The starting design is a 116-residue nanobody directed at a TNF receptor-associated factor 2-like protein from Paramuricea clavata. The target sequence may cover just one domain of that protein.

Target: MCAKLYMNGDGFGKGSHLSLFFVVMKGDYDALQTWPLQKKITMMLLDQGNGDHMIDAFNSDPQSSSFQRPKSDMNIASGSPLFMPLGSLNNRQYIKDDVMFIKIIVD

Starting nanobody: QVQLQESGGGLVQPGGSLRLSCAASGDISSIHYMGWYRQSPGKQRELVATILEGDRTQHVYSVKGRFTISRENAKNAWYLQMNSLKPEDTGVYYCHAELLDRGDSWGQGTQVTVSS

Folding the sequences together gives this model.
């Protein structure tokens, strides 16, 4: 898997929001997995101050091609075009010393 | 390849409600996400709401709690239910499709006017 972060947004979030997406990637053990994936995806932008992280979570959609067995290197991304408004980036210490942290939990 | 047609706009008093519809035709299976934008006179077009996989929805703050995006798969139709309308909601509302190949399609727009 991988994550895609768009600092100026993507798709519906472009220009207004930070967008964050999860991508299923082709792997050597795909034949041993159960498809479509049925997982909970939690995506976090860490607050490096008081721990008031920005969190979005969703269950995988078994009807979506994003969660089927990959036929190419990467499936279509899924996630949150409107993960966080750009005007909110300064409300917490999401960026500290030009560094930010993204945490992805797949259950 | 995907054609979108909005309907349901009109004149309504403040506090009133409208339901916008977006009918899609053509290559429906190529649609990834759908959304609604609006454009007030003299302003840039702005996002209102989007509906994602699994019927997850996201709304901009200014309409959260008042507007609801939804879809009806049997009719290849998407809706924007607009409640508690305010004069600042006045504008042309556009349906927008983001396609799996990263292309997009826009409707022609439907006018919403909130005025006494």
């Amino acid at each position: 898997m991988c994550a895609k972060l768009y600092m100026n947004g993507d798709g519906f979030g472009k220009g207004s929001h930070l967008s964050l997406f999860f991508v299923v990637m082709k792997g050597d053990y795909d034949a041993l997995q159960t498809w479509p994936l049925q997982k909970k995806i939690t995506m976090m932008l860490l607050d490096q101050g008081n721990g008031d992280h920005m969190i979005d979570a969703f269950n995988s959609d078994p009807q979506s091609s994003s969660f089927q067995r990959p036929k190419s290197d990467m499936n279509i991304a899924s996630g949150s075009p409107l993960f966080m408004p750009l005007g909110s980036l300064n409300n917490r210490q999401y960026i500290k010393d030009d560094v930010m942290f993204i945490k992805i939990i797949v259950d | 390849q995907v054609q979108l047609q909005e309907s349901g706009g009109g004149l309504v008093q403040p506090g009133g409600s409208l339901r916008l519809s977006c009918a899609a035709s053509g290559d429906i299976s190529s649609i990834h996400y759908m959304g609604w934008y609006r454009q007030s006179p003299g302003k840039q077009r702005e996002l209102v709401a989007t509906i994602l996989e699994g019927d997850r929805t996201q709304h901009v703050y200014s309409v959260k709690g008042r507007f609801t995006i939804s879809r009806e798969n049997a009719k290849n139709a998407w809706y924007l239910q607009m409640n508690s309308l305010k004069p600042e909601d006045t504008g042309v509302y556009y349906c927008h499709a983001e396609l799996l190949d990263r292309g997009d399609s826009w409707g022609q727009g439907t006018q919403v006017t909130v005025s006494s």

Numbering runs sequentially along each chain, not by an antibody scheme. All structures here are computed, and every effect on binding comes from a calculation rather than an experiment.

The nanobody surrounds the target's Phe12 with Tyr33 from CDR1, Thr50 from CDR2, His96 and Glu98 from CDR3, and the framework residues Tyr37 and Leu47. CDR2 also lies along the target loop from Ser78 to Leu82 and reaches the target's Phe58 and Asp61. Elsewhere, the binder's His32 and Leu100 rest against the target's Ile76. The target's Asp10 forms a salt bridge with the binder's Arg102, but also sits near the like-charged Glu98.

## Y33W in CDR1

From what the model says, Y33W likely enhances binding. The binder's Tyr33 lies against the target's Phe12 and Pro81. Tryptophan keeps those contacts and extends to the target's Phe21 and Ser78, so its larger ring system plausibly fills this mostly nonpolar site better. Nearby, the binder's Glu53 gains contact with the target's Ser64, and the binder's Arg56 gains a hydrogen bond to the target's Ser78. This variant becomes the current lead.

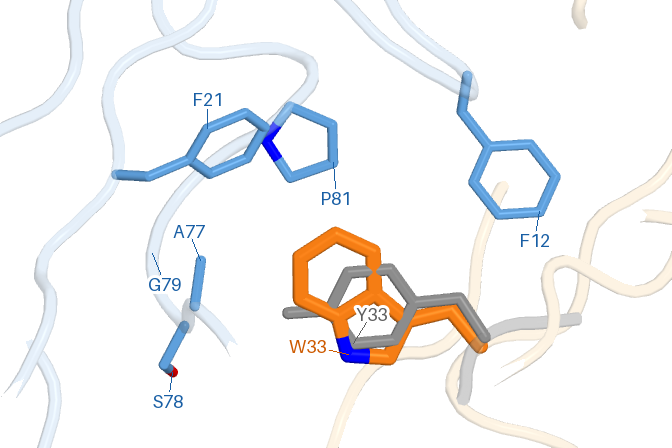
Y33W, with the old side chain in gray, the new one in orange, and target residues including Phe12, Phe21, Ser78 and Pro81 in blue. The close-ups each come from a single predicted structure, whose polar contacts are dashed; the text follows the consensus of the predictions, so the two can differ.

## G54P in CDR2

If G54P is applied to the current lead, binding is predicted to drop sharply. The binder's Gly54 makes a backbone hydrogen bond to the target's Asp61, whereas proline merely touches that residue. The binder's Arg56 gains a salt bridge to the target's Asp56, but the newly acquired Glu53 and Arg56 contacts disappear. Proline has no backbone NH and little flexibility, so it may distort the loop. The edit is dropped.

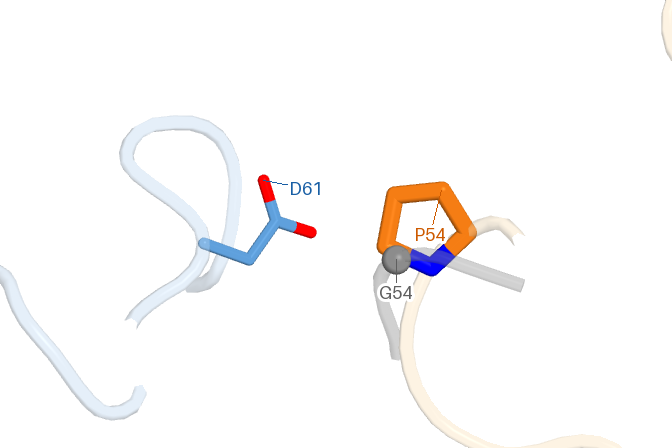
G54P beside the target's Asp61.

## G54Q in CDR2

In the model, G54Q appears to have little effect on binding. Glutamine also trades the backbone hydrogen bond for simple contact with the target's Asp61. The binder's Glu53 and Arg56 lose their hydrogen bonds to the target's Ser78, and Glu53 leaves the target's Ser64. The contacts don't explain why this costs so little, but they suggest that losing the Asp61 bond cannot alone account for the proline result. The current lead keeps Gly54.

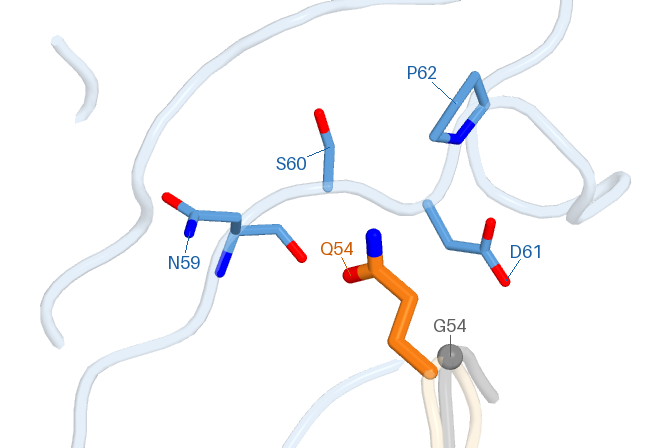
G54Q beside the target's Asn59, Ser60, Asp61 and Pro62.

## G54H in CDR2

Honestly, the G54H mutant looks like a big step backward for predicted binding. The model cannot place this variant reliably, so there are no new contacts to compare with glycine's bond to the target's Asp61. Perhaps flexible glutamine can adapt to a space that the rings of histidine and proline cannot. Gly54 stays.

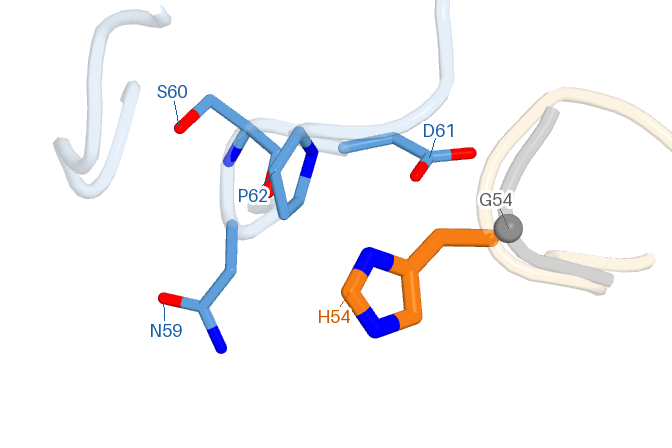
G54H with the target segment from Asn59 to Pro62.

## T50N in CDR2

The T50N variant shows poorer computed binding. Both threonine and asparagine touch the target's Phe12, so the contacts alone don't explain the decline. One possibility is that threonine's methyl group suits the aromatic ring better than a polar amide does, particularly if the amide is buried without a hydrogen-bond partner. The current lead keeps Thr50.

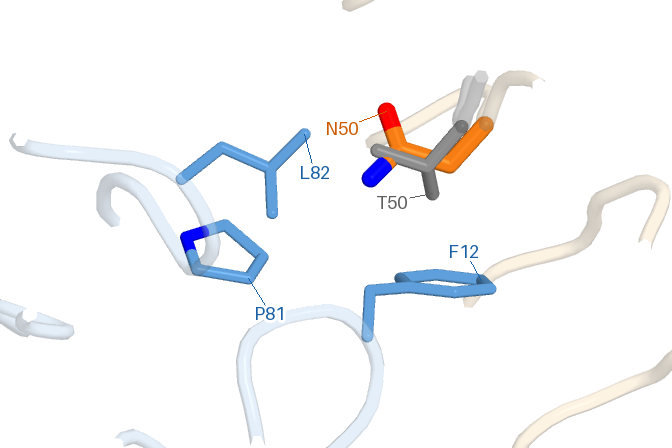
T50N near the target's Phe12, Pro81 and Leu82.

## E53D in CDR2

With E53D applied, binding to the target is predicted to be enhanced. The binder's Glu53 hydrogen-bonds to the target's Ser78 while pressing against Asp61 and Ser64. Aspartate, one carbon shorter, keeps the hydrogen bond and gives up the other contacts. Less contact may help here because it eases the repulsion between the binder's acid and the target's Asp61. E53D joins Y33W in the current lead.

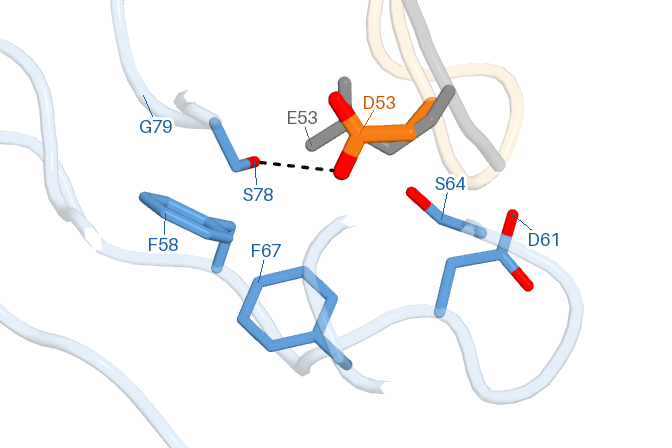
E53D among target residues including Asp61, Ser64 and Ser78.

## G35T in CDR1

According to the model, G35T likely diminishes binding a great deal. The binder's Gly35 only grazes the target's Phe12, yet threonine here leaves the complex without a dependable arrangement. Position 35 lies among the binder residues that surround Phe12, so the absence of a side chain may be what makes room for that ring. Gly35 stays.

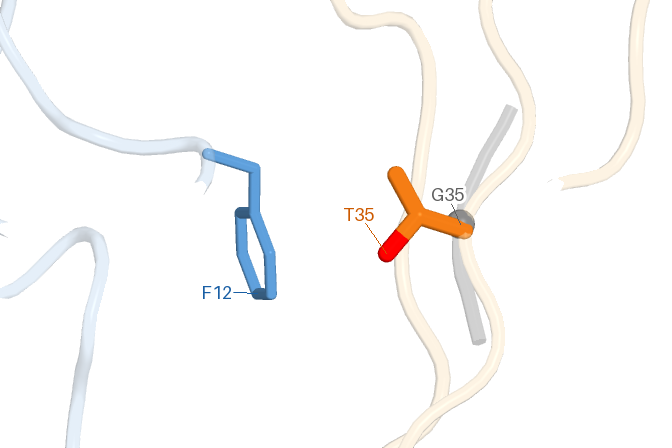
G35T next to the target's Phe12.

## L52P in CDR2

If L52P is introduced, binding is expected to fall steeply. The binder's Leu52 makes a nonpolar contact with the target's Pro81, and with proline in its place the model finds no convincing fit. Proline has less reach and restricts the backbone, which could both remove that contact and disturb the neighboring CDR2 hydrogen bonds. The edit is not kept.

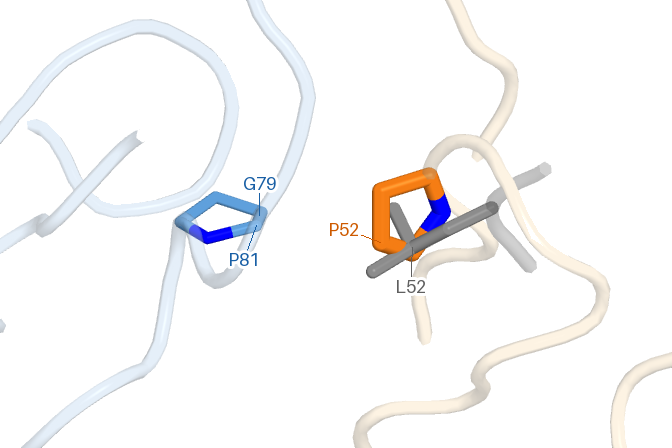
L52P near the target's Gly79 and Pro81.

## L100V in CDR3

L100V appears to leave predicted binding about where it is. The binder's Leu100 rests against the target's Ile76, while the shorter valine only just reaches it. Loosening this hydrophobic contact has no clear cost, which suggests that it contributes little. The current lead retains Leu100.

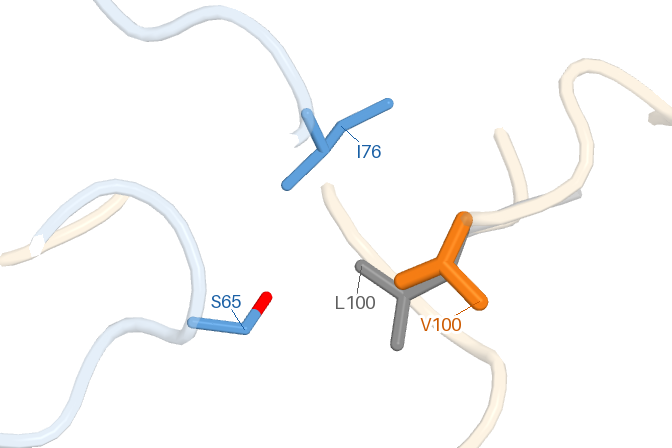
L100V near the target's Ser65 and Ile76.

## G35P in CDR1

The G35P mutant looks like a major setback in the calculations. Glycine's faint contact with the target's Phe12 gives way to a complex that the model cannot settle. Like threonine, proline adds bulk where Phe12 may need space, and it could also disrupt the binder's local backbone. Gly35 remains.

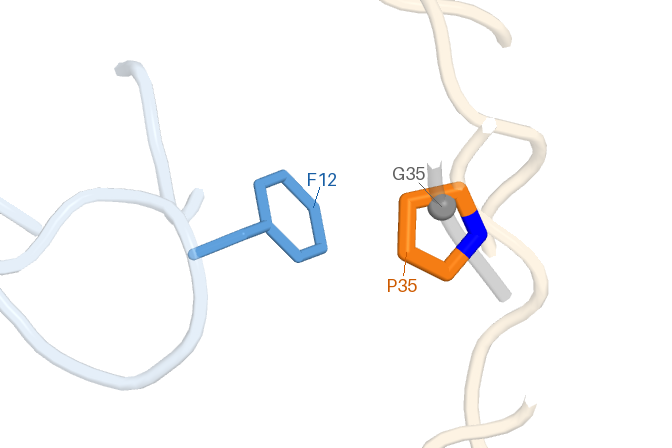
G35P next to the target's Phe12.

## Q58L in CDR2

The Q58L variant shows much poorer predicted binding. The binder's Gln58 hydrogen-bonds to the target's Ser80 and to the backbone of Leu82, while also lying against Leu82. The leucine variant has no trustworthy placement. Leucine could offer nonpolar contact but cannot make those hydrogen bonds, so the amide is probably what this spot needs. The edit is discarded.

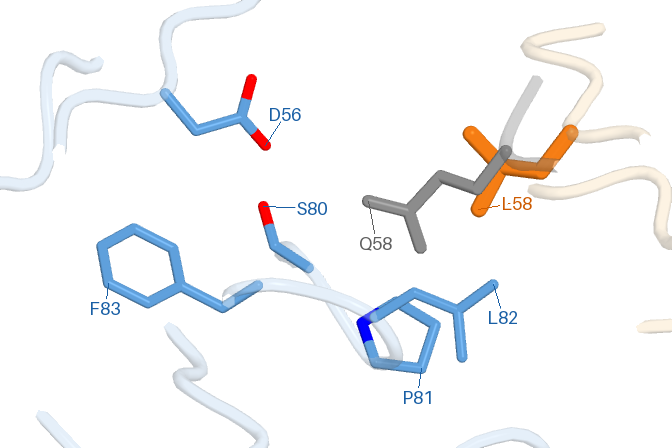
Q58L with target residues including Ser80, Pro81 and Leu82.

## L100S in CDR3

With L100S applied, modelled binding is essentially maintained. Serine hardly reaches the target's Ile76, which leucine contacts directly. That a small polar residue does about as well as a larger hydrophobic one strengthens the inference that this contact is dispensable. With no clear gain, the current lead is unchanged.

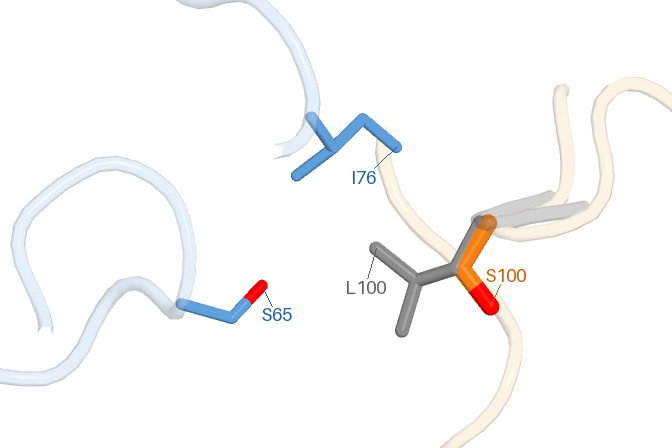
L100S near the target's Ser65 and Ile76.

## R56I in CDR2

Going by the model, R56I likely weakens binding severely. The binder's Arg56 lies against the target's Phe58 and hydrogen-bonds to Ser78 and the backbone of Gly79. With isoleucine, no reliable complex emerges. Arginine combines a long side chain that can lie along an aromatic ring with a tip that donates hydrogen bonds, and isoleucine probably falls short on both reach and polarity. Arg56 stays.

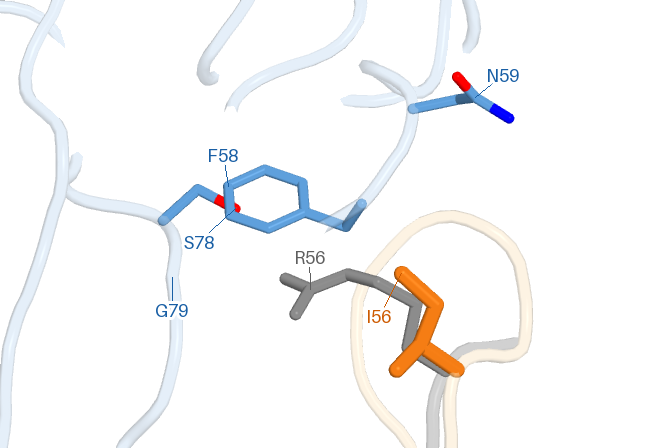
R56I near the target's Phe58, Asn59, Ser78 and Gly79.

## L100A in CDR3

If L100A is applied, binding is predicted to stay roughly flat. Alanine trims leucine to a methyl group and leaves only a glancing contact with the target's Ile76. As with valine and serine, the result suggests that the interface depends little on this side chain. The edit is not carried forward.

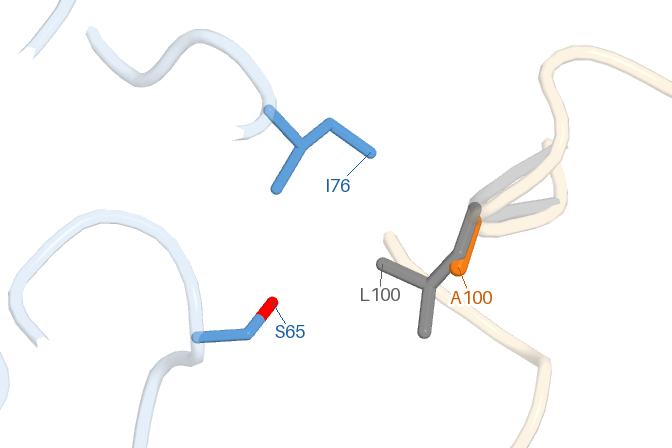
L100A near the target's Ser65 and Ile76.

## M34V in CDR1

M34V appears to make no real difference to computed binding. The binder's Met34 has only marginal contact with the target's Phe12, and the same is true of valine. This position usually points into a nanobody's core, which may be why a hydrophobic swap goes almost unnoticed at the interface. The current lead keeps Met34.

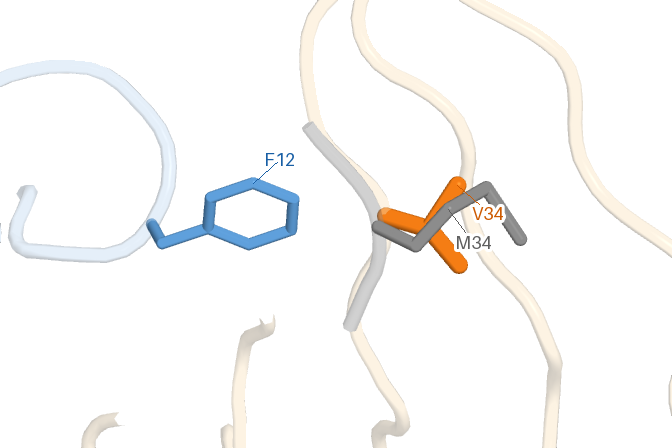
M34V near the target's Phe12.

## L52F in CDR2

Honestly, the L52F mutant looks like a large step down in the predictions. Leucine fits against the target's Pro81, but the phenylalanine variant cannot be positioned with any certainty. Aromatic rings often pair well with proline, so the trouble here may be a ring too broad and rigid for the available space. Leu52 stays.

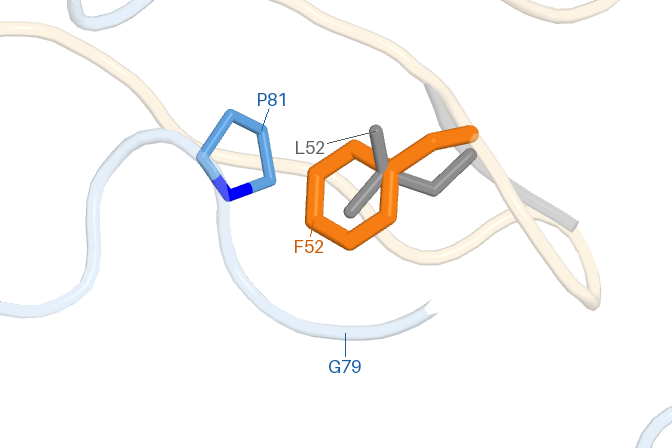
L52F near the target's Gly79 and Pro81.

## L52Y in CDR2

The L52Y variant shows far poorer modelled binding. Tyrosine offers a hydroxyl group as well as a ring, but again no credible complex results. Together with proline and phenylalanine, this suggests that the spot beside the target's Pro81 depends on leucine's size and shape. The edit is dropped.

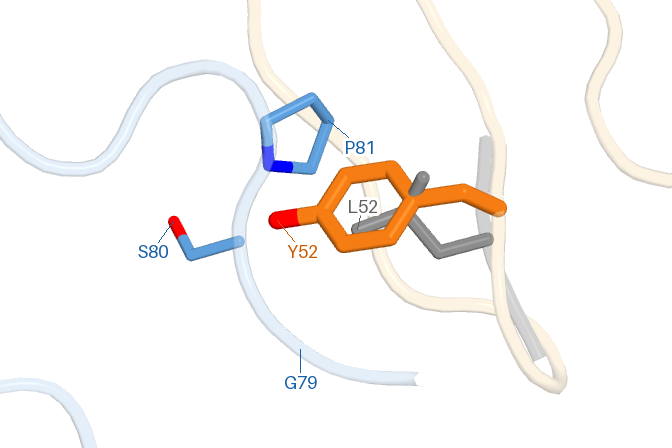
L52Y near the target's Gly79, Ser80 and Pro81.

## R56V in CDR2

With R56V applied, binding is expected to be greatly reduced, and the model cannot say how the partners would meet. Valine is shorter still than isoleucine and equally unable to replace arginine's hydrogen bonds to the target's Ser78 and Gly79. It may also fail to reach the target's Phe58. The current lead keeps Arg56.

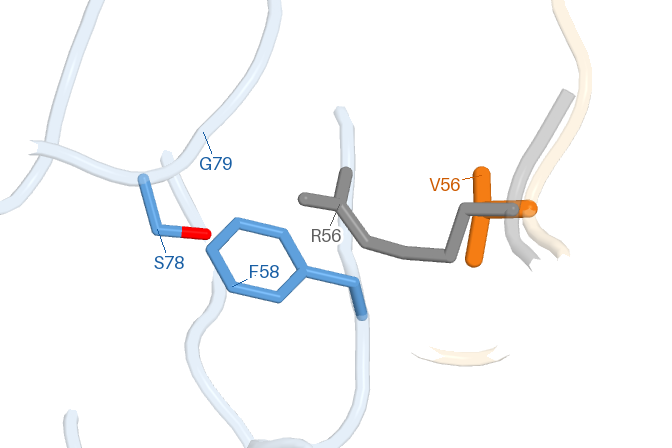
R56V near the target's Phe58, Ser78 and Gly79.

## H96K in CDR3

From what the model says, H96K likely strengthens binding. Histidine and lysine both contact the target's Phe12, so the contacts don't reveal the reason. Lysine's flexible chain may fit the ring better, or its positive charge may interact favorably with the ring or offset the nearby acids, the binder's Glu98 and the target's Asp10. The edit is kept.

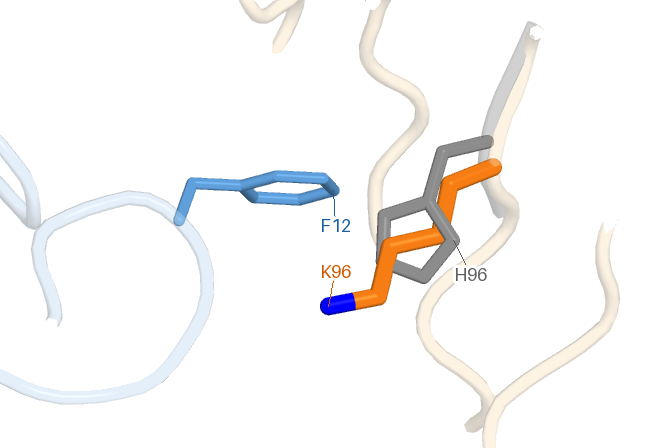
H96K next to the target's Phe12.

## The resulting design

The best design overall carries Y33W, E53D and H96K. It is predicted to bind far better than the starting nanobody, and the model is confident in its interface. That interface also includes a hydrogen bond from the binder's His32 to the backbone of the target's Ala77, which cannot be assigned to a particular edit.

Final nanobody: QVQLQESGGGLVQPGGSLRLSCAASGDISSIHWMGWYRQSPGKQRELVATILDGDRTQHVYSVKGRFTISRENAKNAWYLQMNSLKPEDTGVYYCKAELLDRGDSWGQGTQVTVSS

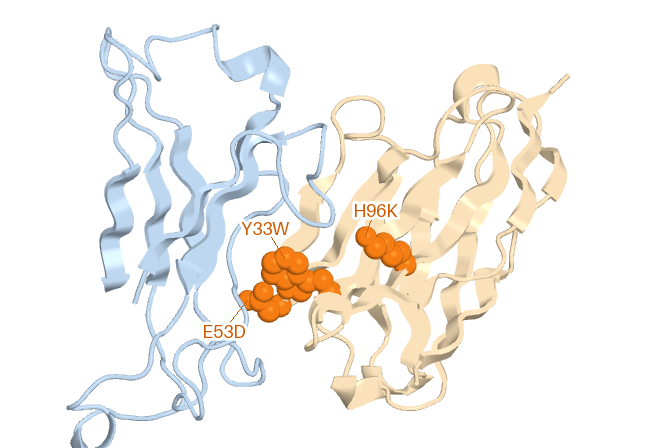
The final complex, with the target in pale blue, the binder in pale orange, and the side chains changed by Y33W, E53D and H96K as orange spheres.

## What this target wants

The predictions favor a close-fitting pocket around the target's Phe12. On the binder, that means tryptophan at 33, which also reaches the target's Phe21 and Pro81, along with lysine over histidine at 96 and threonine over asparagine at 50. Glycine is favored at 35, probably to leave room. The binder's Tyr37, Leu47 and Glu98 also line this pocket, but their importance is untested, as is that of the salt bridge from its Arg102 to the target's Asp10.

Along the target's Ser78 to Leu82 loop, the predictions favor specific CDR2 chemistry: leucine at 52 against Pro81, a short acid at 53 for Ser78, arginine at 56 for Phe58, Ser78 and Gly79, and glutamine at 58 for Ser80 and Leu82. Glycine suits 54, where glutamine is also tolerated. Binder position 100 accepts smaller side chains and 34 accepts valine, with no predicted gain.

The changes to avoid, as far as the predictions go, are added bulk at binder position 35, proline or an aromatic ring at 52, proline or histidine at 54, and aliphatic side chains in place of the hydrogen-bonding Arg56 and Gln58.